# A helical minibinder on the sheet of S-adenosylmethionine decarboxylase

The binder covers a β-sheet face of bacterial S-adenosylmethionine decarboxylase proenzyme, where valines and aromatic rings mingle with histidines, bordered by loops. It has 82 residues and lays its first and third helices across this surface. All structures and changes in binding described here are predictions, not measurements.

Target sequence: MTDRSHPPRPAGIVTAAHAQTPPPPPSRGSLSLVLGRHLLVDFTGCAPALLDDLEHVRVSLLEAVRRSGATIITHVFHQFSPQGITGVVVIAESHVAIHTWPEHGYAAVDIFTCSPTIRPEPVQECLREAFAAEQSHVALVERGI

Starting binder: GNEELLDKFEKVLITLAEYATRKDGSPEMRQAARDALARIAAARREARENGLSAREIIRLFEELLEDIILEFRRIALRRRRQ

This is the structural model for those sequences.
Amino acid sequence: MTDRSHPPRPAGIVTAAHAQTPPPPPSRGSLSLVLGRHLLVDFTGCAPALLDDLEHVRVSLLEAVRRSGATIITHVFHQFSPQGITGVVVIAESHVAIHTWPEHGYAAVDIFTCSPTIRPEPVQECLREAFAAEQSHVALVERGI
Amino acid sequence: GNEELLDKFEKVLITLAEYATRKDGSPEMRQAARDALARIAAARREARENGLSAREIIRLFEELLEDIILEFRRIALRRRRQ
């Protein structure tokens, strides 16, 4: 049974996305069929201290988002007791969320983008380095009609 | 505490709504922004009245943020196609 003081994985973001939307049917290639995409990046084998350093997590995520070519509108970060951080960065027509579990060496990042011009690779590479992650995994979930 | 977290998320969502109407001043976007502001206020009342934990507040507002972003995107895409 998980301890209530630990931040849970963001089950609503990841689990709901996997369960809710089939891919839109093919059409004439119109972008109106895909309204947004969740790029779900899991980082494992991270250094626990780096995942529980609020300023480090904040600076690292903001820098990673800037390198992706996004314009940041606003953001919020919160550190849980006894450990773990959640952050949300709002960009034009998109957002990036991060949740960390220092006790598991694990960070979950959700890049929800409505624009094809935002690339996830800079976020993945920046954060792998910033968190000293041993591995990362990426999954894609599309949202639309 | 939790009041500070509520203030931060409310400000995030209000900022998003203001940005959207500045970028797209159409009647449809302005109405969507007003609806978003009403939802933000309702979510804040729910969090206070039900004594939501920090994790519950974050989950509530992340879900609200995603809904608002998708609605603004739908409006923007319809206008680009017209």

Each variant mutates the working design, the best binder so far, and is compared with it.

## 1. p.Phe9Met

The calculation favors p.Phe9Met, which joins the working design. In helix 1, the binder's Phe9 rests on target Val76 and Val88, whereas methionine reaches only Val76. A flexible chain may fit between helix and sheet more easily than a ring, though the contacts alone do not explain the gain.

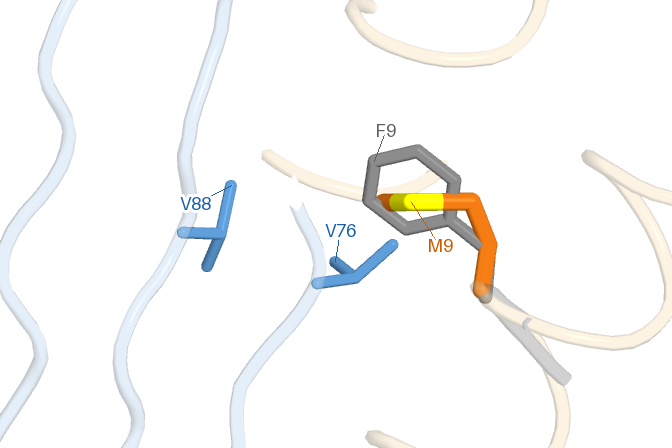
The p.Phe9Met mutation beside target Val76 and Val88, with the old side chain gray, the new orange and target residues blue. Only one of the repeated predictions is pictured each time, with dashes for its possible hydrogen bonds; the text goes by what most predictions agree on, which may be fewer bonds.

## 2. p.Ala54Met and p.Arg59Leu

Together, p.Ala54Met and p.Arg59Leu underperform badly in silico. Both sit in helix 3. Methionine keeps alanine's contact with target Phe80 and adds His78, while binder position 59 has no stable partner either way. Crowding at 54 is conceivable, but the mutations cannot be separated.

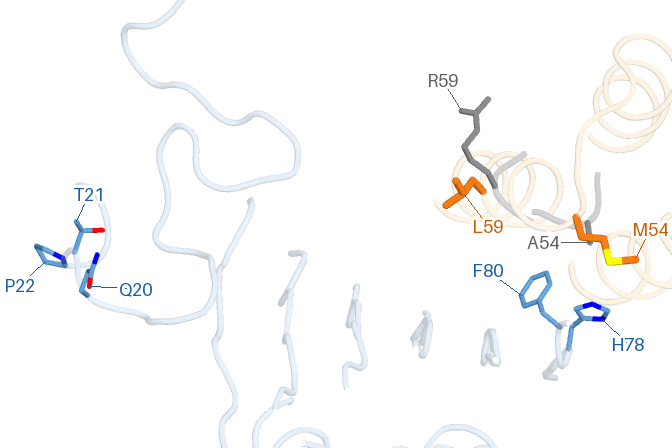
The p.Ala54Met and p.Arg59Leu mutations near target His78 and Phe80.

## 3. p.Leu77Arg

The p.Leu77Arg variant is disfavored by the calculation. Late in helix 3, leucine grazes target Leu35, and arginine just brushes Leu33 and Leu35. Bringing a charge beside these apolar residues without firm packing may carry a cost.

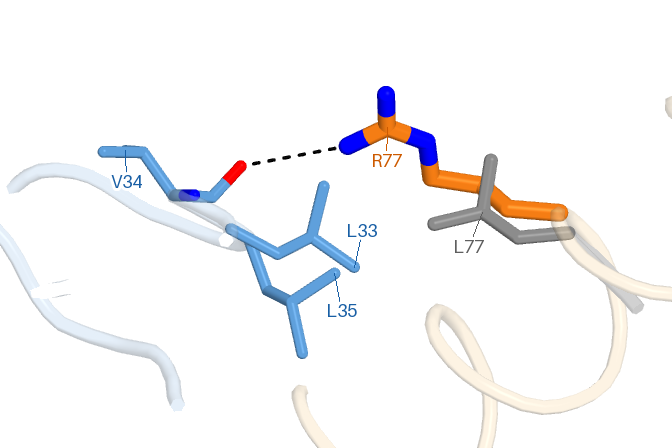
The p.Leu77Arg mutation beside target Leu33, Val34 and Leu35.

## 4. p.Ile58Tyr

The calculation strongly disfavors p.Ile58Tyr. The binder's isoleucine nestles against target His78, Phe80 and Thr86. Tyrosine leaves the two rings for Thr86, Gly87 and Val88, hydrogen-bonding to the Val88 backbone. The binder shifts and its Glu62 loses target Val88, suggesting that the ring is too large for this site.

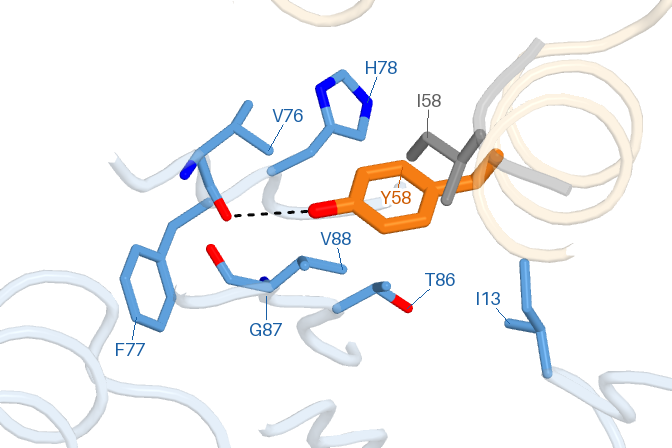
The p.Ile58Tyr mutation among target His78, Thr86, Gly87 and Val88.

## 5. p.Arg55Thr and p.Leu77Phe

Combining p.Arg55Thr with p.Leu77Phe underperforms by a wide margin in silico. Threonine scarcely reaches target Phe80, on which arginine lay, while phenylalanine settles on target Leu33. Binder Met9 also loses target Val76, and binder Ile58 loses target His78. The interface appears to loosen, through either mutation or both.

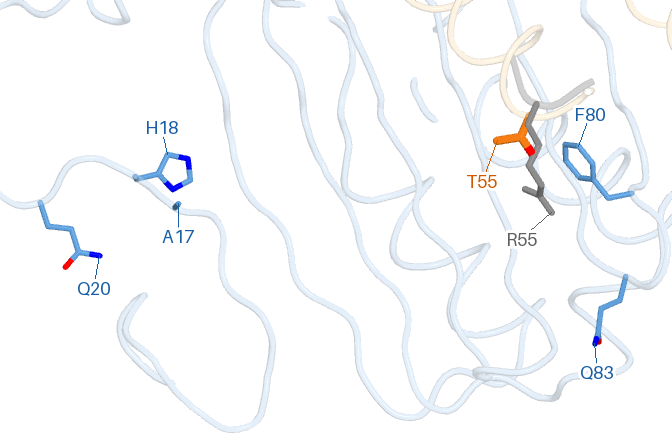
The p.Arg55Thr mutation near target Phe80 and Gln83.

## 6. p.Tyr19Phe

The p.Tyr19Phe variant is heavily disfavored by the calculation. Tyrosine in helix 1 lies against target Ile73 and Ala92; with phenylalanine, the binder cannot be placed reliably. Only a hydroxyl is removed, and it has no identified hydrogen bond to the target, so the contacts leave this unexplained.

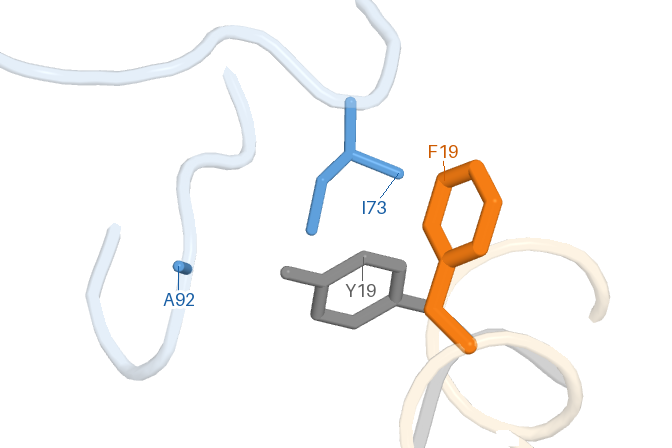
The p.Tyr19Phe variant overlaid on the earlier design's pose, beside target Ile73 and Ala92.

## 7. p.Leu16Phe and p.Glu62Asp

The pair p.Leu16Phe and p.Glu62Asp underperforms in silico. Binder position 16 stays on target Val90. The shorter acid at 62 gives up target Val88 and swaps a hydrogen bond to His99 for one to His95. Binder Leu65 loses target Val90, so either reduced reach or the bulkier ring could be disturbing the central packing.

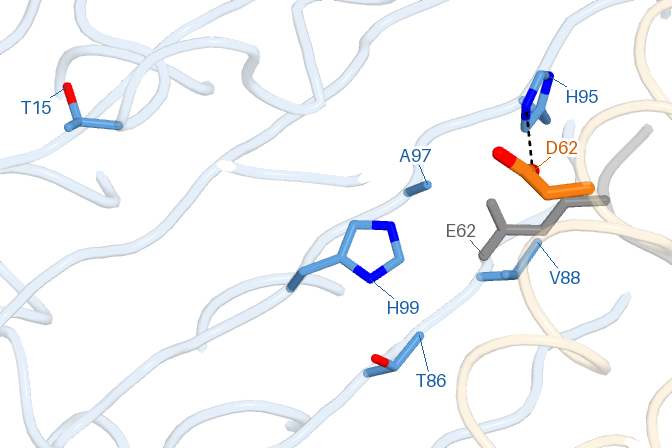
The p.Glu62Asp mutation near target Val88, His95 and His99.

## 8. p.Arg59Thr

The calculation is essentially indifferent to p.Arg59Thr, which is not kept. Neither side chain engages the target consistently, so this binder position probably contributes little directly.

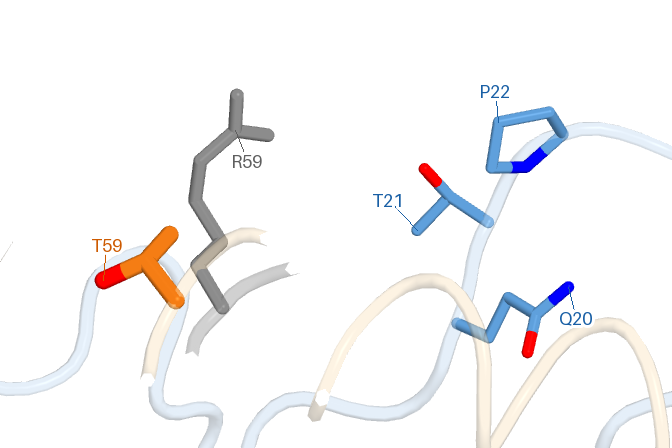
The p.Arg59Thr mutation near target Gln20, Thr21 and Pro22.

## 9. p.Met9Ile and p.Ser53His

The calculation disfavors p.Met9Ile with p.Ser53His. Isoleucine loses methionine's hold on target Val76, and binder loop position 53 remains without a steady partner. Binder Phe61 now meets target Val76 and Val88, while binder Glu62 leaves Val88. The branched residue may lack the necessary reach, though a cost from histidine remains possible.

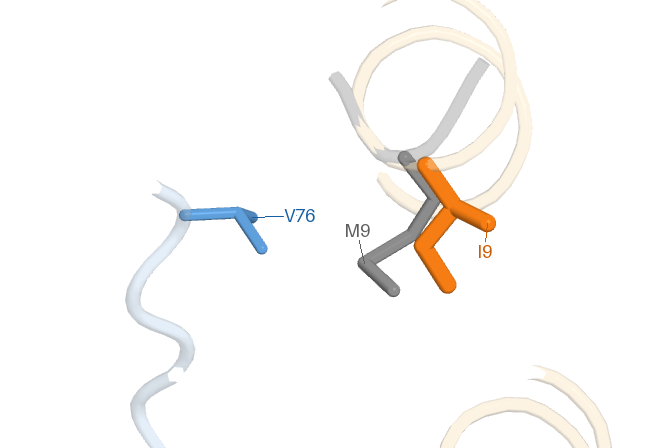
The p.Met9Ile mutation beside target Val76.

## 10. p.Arg59Pro and p.Glu62Phe

In silico, p.Arg59Pro with p.Glu62Phe underperforms. Position 59 still lacks lasting contacts, but proline could strain helix 3. Phenylalanine spreads over target Thr86, Val88, Ala97 and His99, sacrificing the His99 hydrogen bond. Binder Leu65 loses target Val90, and binder Glu66 loses its bond to target His38 and approaches the like-charged Asp110. The extra packing apparently does not compensate.

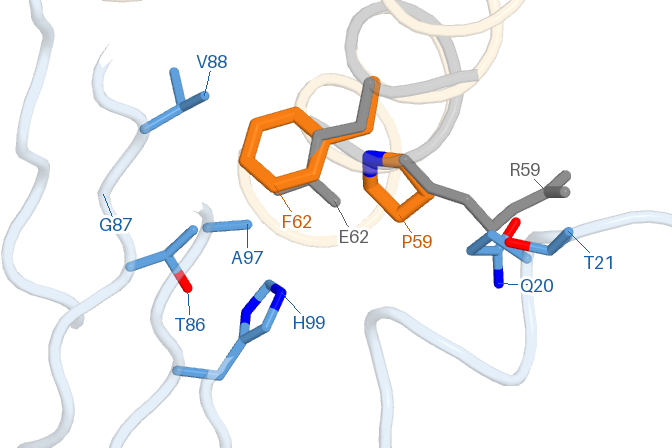
The p.Glu62Phe and p.Arg59Pro mutations near target Thr86, Val88, Ala97 and His99.

## 11. p.Arg55Trp

The p.Arg55Trp variant performs about level with the working design in silico and is set aside. Tryptophan leans on target His99 instead of Phe80, plausibly trading one ring contact for another of similar worth.

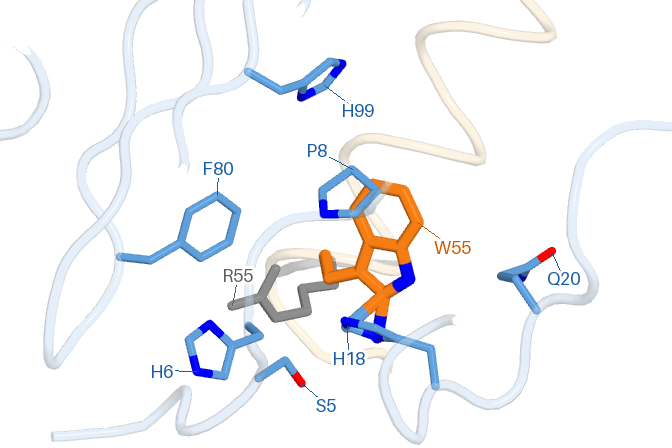
The p.Arg55Trp mutation near target Phe80 and His99.

## 12. p.Ile69Gln and p.Leu77Arg

Together, p.Ile69Gln and p.Leu77Arg outperform the working design in silico, and both are carried forward. In helix 3, isoleucine lies against target Ser94, His95 and Phe112. Glutamine leaves Phe112, rests on Glu93 and Ser94, and hydrogen-bonds to His95 and the backbone of Ile91, Ala92 and Ser94. An amide, both donor and acceptor, suits such exposed backbone.

Binder Arg77 now sits on target Leu33, and binder Leu16 gains target Ala92. Since p.Leu77Arg alone is disfavored, the glutamine network is an attractive explanation, but glutamine is never tested alone and the mutations may cooperate.

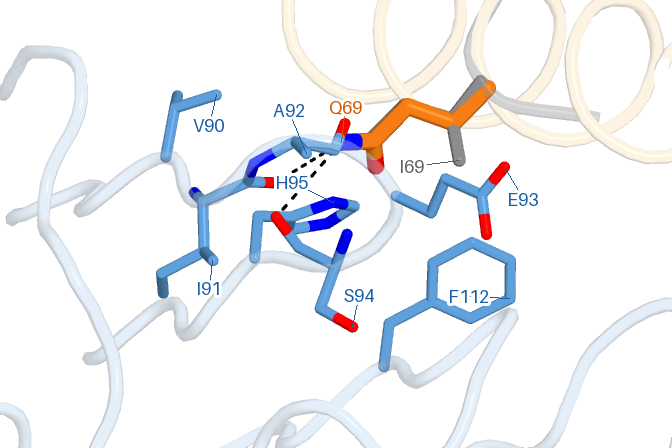
The p.Ile69Gln mutation beside target Ile91, Ala92, Glu93, Ser94 and His95.

## 13. p.Val12Leu and p.Arg55Trp

The calculation favors p.Val12Leu with p.Arg55Trp, and both enter the working design. In helix 1, valine touches target Thr74 and Val76; the longer leucine adds His75, Val88 and Val90, apparently filling space over the sheet. Tryptophan retains arginine's partner, target Phe80, and adds Pro7, His99 and Trp101.

Binder Glu66 gains packing on target His38, while binder Gln69 drops its bond to target Ile91. Tryptophan was neutral by itself earlier, but it sits differently here, so either mutation may contribute.

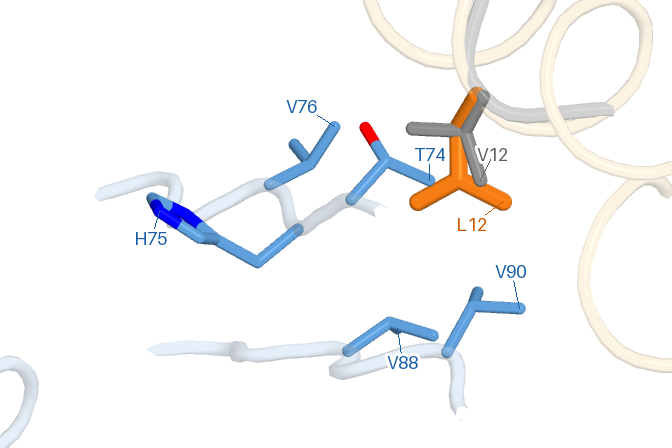
The p.Val12Leu mutation over target Thr74, His75, Val76, Val88 and Val90.

## 14. p.Glu66Asn and p.Phe72Asp

The p.Glu66Asn and p.Phe72Asp variant underperforms severely in silico. The binder's glutamate forms a salt bridge with target Arg143, hydrogen-bonds to His38 and lies against His38 and Phe112. Asparagine replaces all this with a bond to His95. At binder position 72, previously unengaged, aspartate sits near target Glu93. Lost attraction and new repulsion could both hurt, even though binder Gln69 regains its bond to target Ile91.

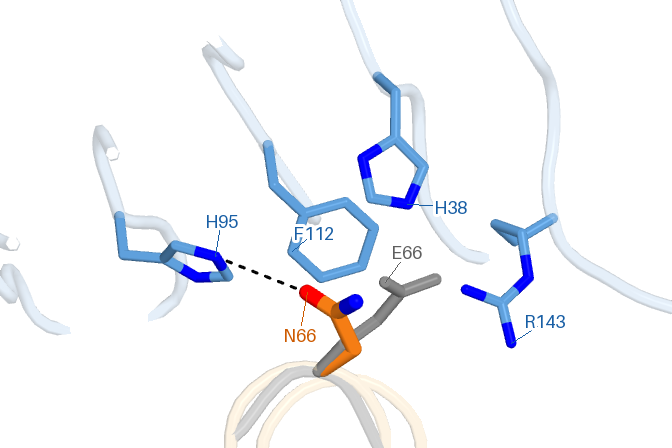
The p.Glu66Asn mutation among target His38, His95, Phe112 and Arg143.

## 15. p.Lys8Glu and p.Arg73Ala

The calculation sees little difference with p.Lys8Glu and p.Arg73Ala, and neither is retained. Binder position 8 touches target Val76 with either charge. In helix 3, arginine covers target Leu35, Cys114 and Ser115, pairs with Glu93 and hydrogen-bonds to the Cys114 backbone; alanine keeps only the Cys114 packing. A new bond from binder Arg77 to the target Val34 backbone may offset the loss.

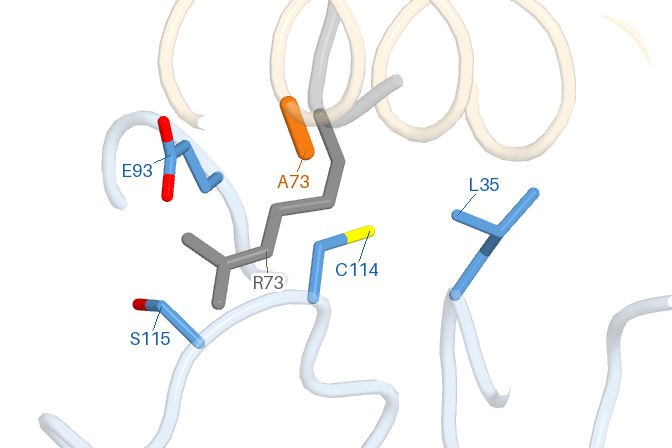
The p.Arg73Ala mutation near target Leu35, Glu93, Cys114 and Ser115.

## 16. p.Ala20Met

In silico, p.Ala20Met makes no appreciable difference and is dropped. Methionine extends from helix 1 to target Ala92, which alanine does not steadily touch, but this peripheral contact seems to add little.

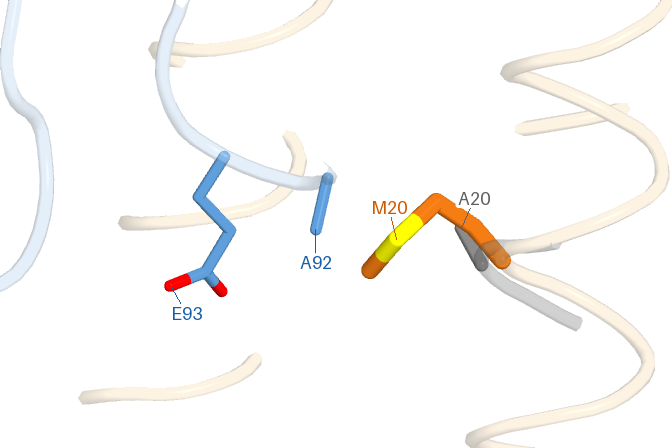
The p.Ala20Met mutation beside target Ala92 and Glu93.

## 17. p.Arg73Glu

The p.Arg73Glu charge reversal is neither favored nor disfavored, and the working design stands. Glutamate touches only target Cys114, forfeiting the Glu93 salt bridge. Binder Arg77 moves from target Leu33 to Leu35 and bonds to the Val34 and Leu35 backbone, perhaps compensating again.

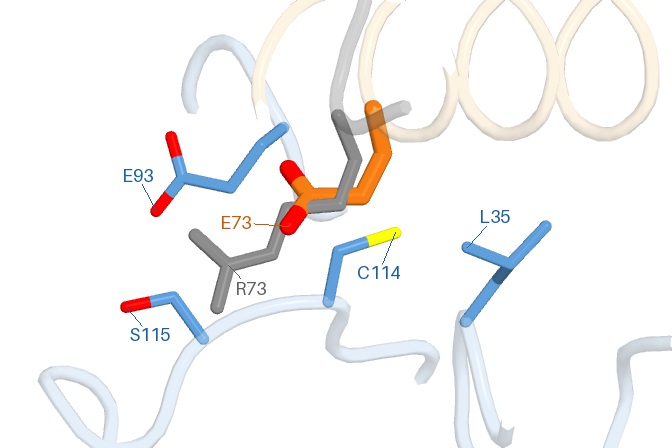
The p.Arg73Glu mutation near target Leu35, Glu93, Cys114 and Ser115.

## 18. p.Arg73Trp

The p.Arg73Trp variant roughly matches the working design in silico and is not adopted. Tryptophan covers target Leu35, Glu93, Cys114 and Ser115 and preserves the Cys114 backbone bond, while binder Glu66 loses its packing on target His38. With small, acidic and aromatic replacements all tolerated, the Glu93 salt bridge looks dispensable.

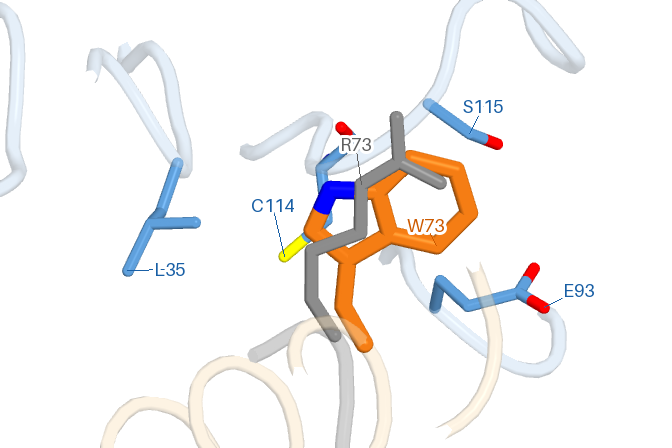
The p.Arg73Trp mutation against target Leu35, Glu93, Cys114 and Ser115.

## What this target wants from a binder

The best design is variant 13, carrying p.Phe9Met, p.Val12Leu, p.Arg55Trp, p.Ile69Gln and p.Leu77Arg. It far outperforms the starting binder in silico, with a confidently predicted interface.

Final binder: GNEELLDKMEKLLITLAEYATRKDGSPEMRQAARDALARIAAARREARENGLSAWEIIRLFEELLEDIQLEFRRIARRRRRQ

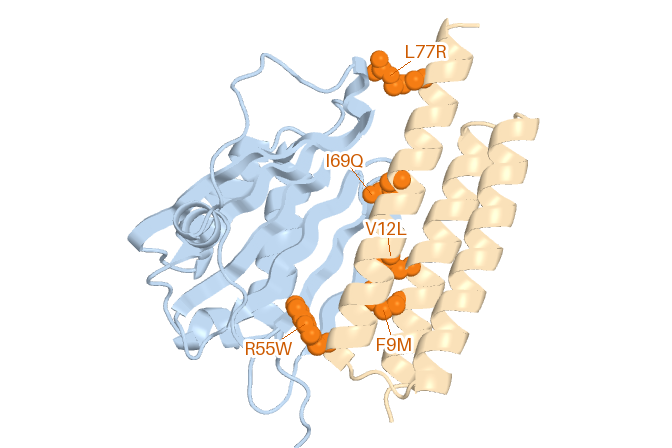
The final complex, with the target pale blue, the binder pale orange and side chains that differ from the start as orange spheres.

The predictions favor aliphatic side chains over target Val76, Val88 and Val90, supplied by binder Met9, Leu12, Leu16 and Leu65. Around target Phe80, they favor compact isoleucine at binder position 58 and accommodate tryptophan at 55. Binder Tyr19, against target Ile73 and Ala92, appears to need its hydroxyl.

The polar surface seems to want side chains with reach and matching chemistry: binder Glu62 for target His99, binder Glu66 for target His38 and Arg143, and binder Gln69 for target His95 and the neighboring backbone. That evidence comes from paired mutations, and binder Arg77 is favored only alongside Gln69.

Binder position 73 is permissive, and 59 accepts threonine. The predictions argue against tyrosine at 58 and phenylalanine at 19 and, less conclusively, against shortening either glutamate, putting proline in helix 3 or placing an acid at 72 beside target Glu93.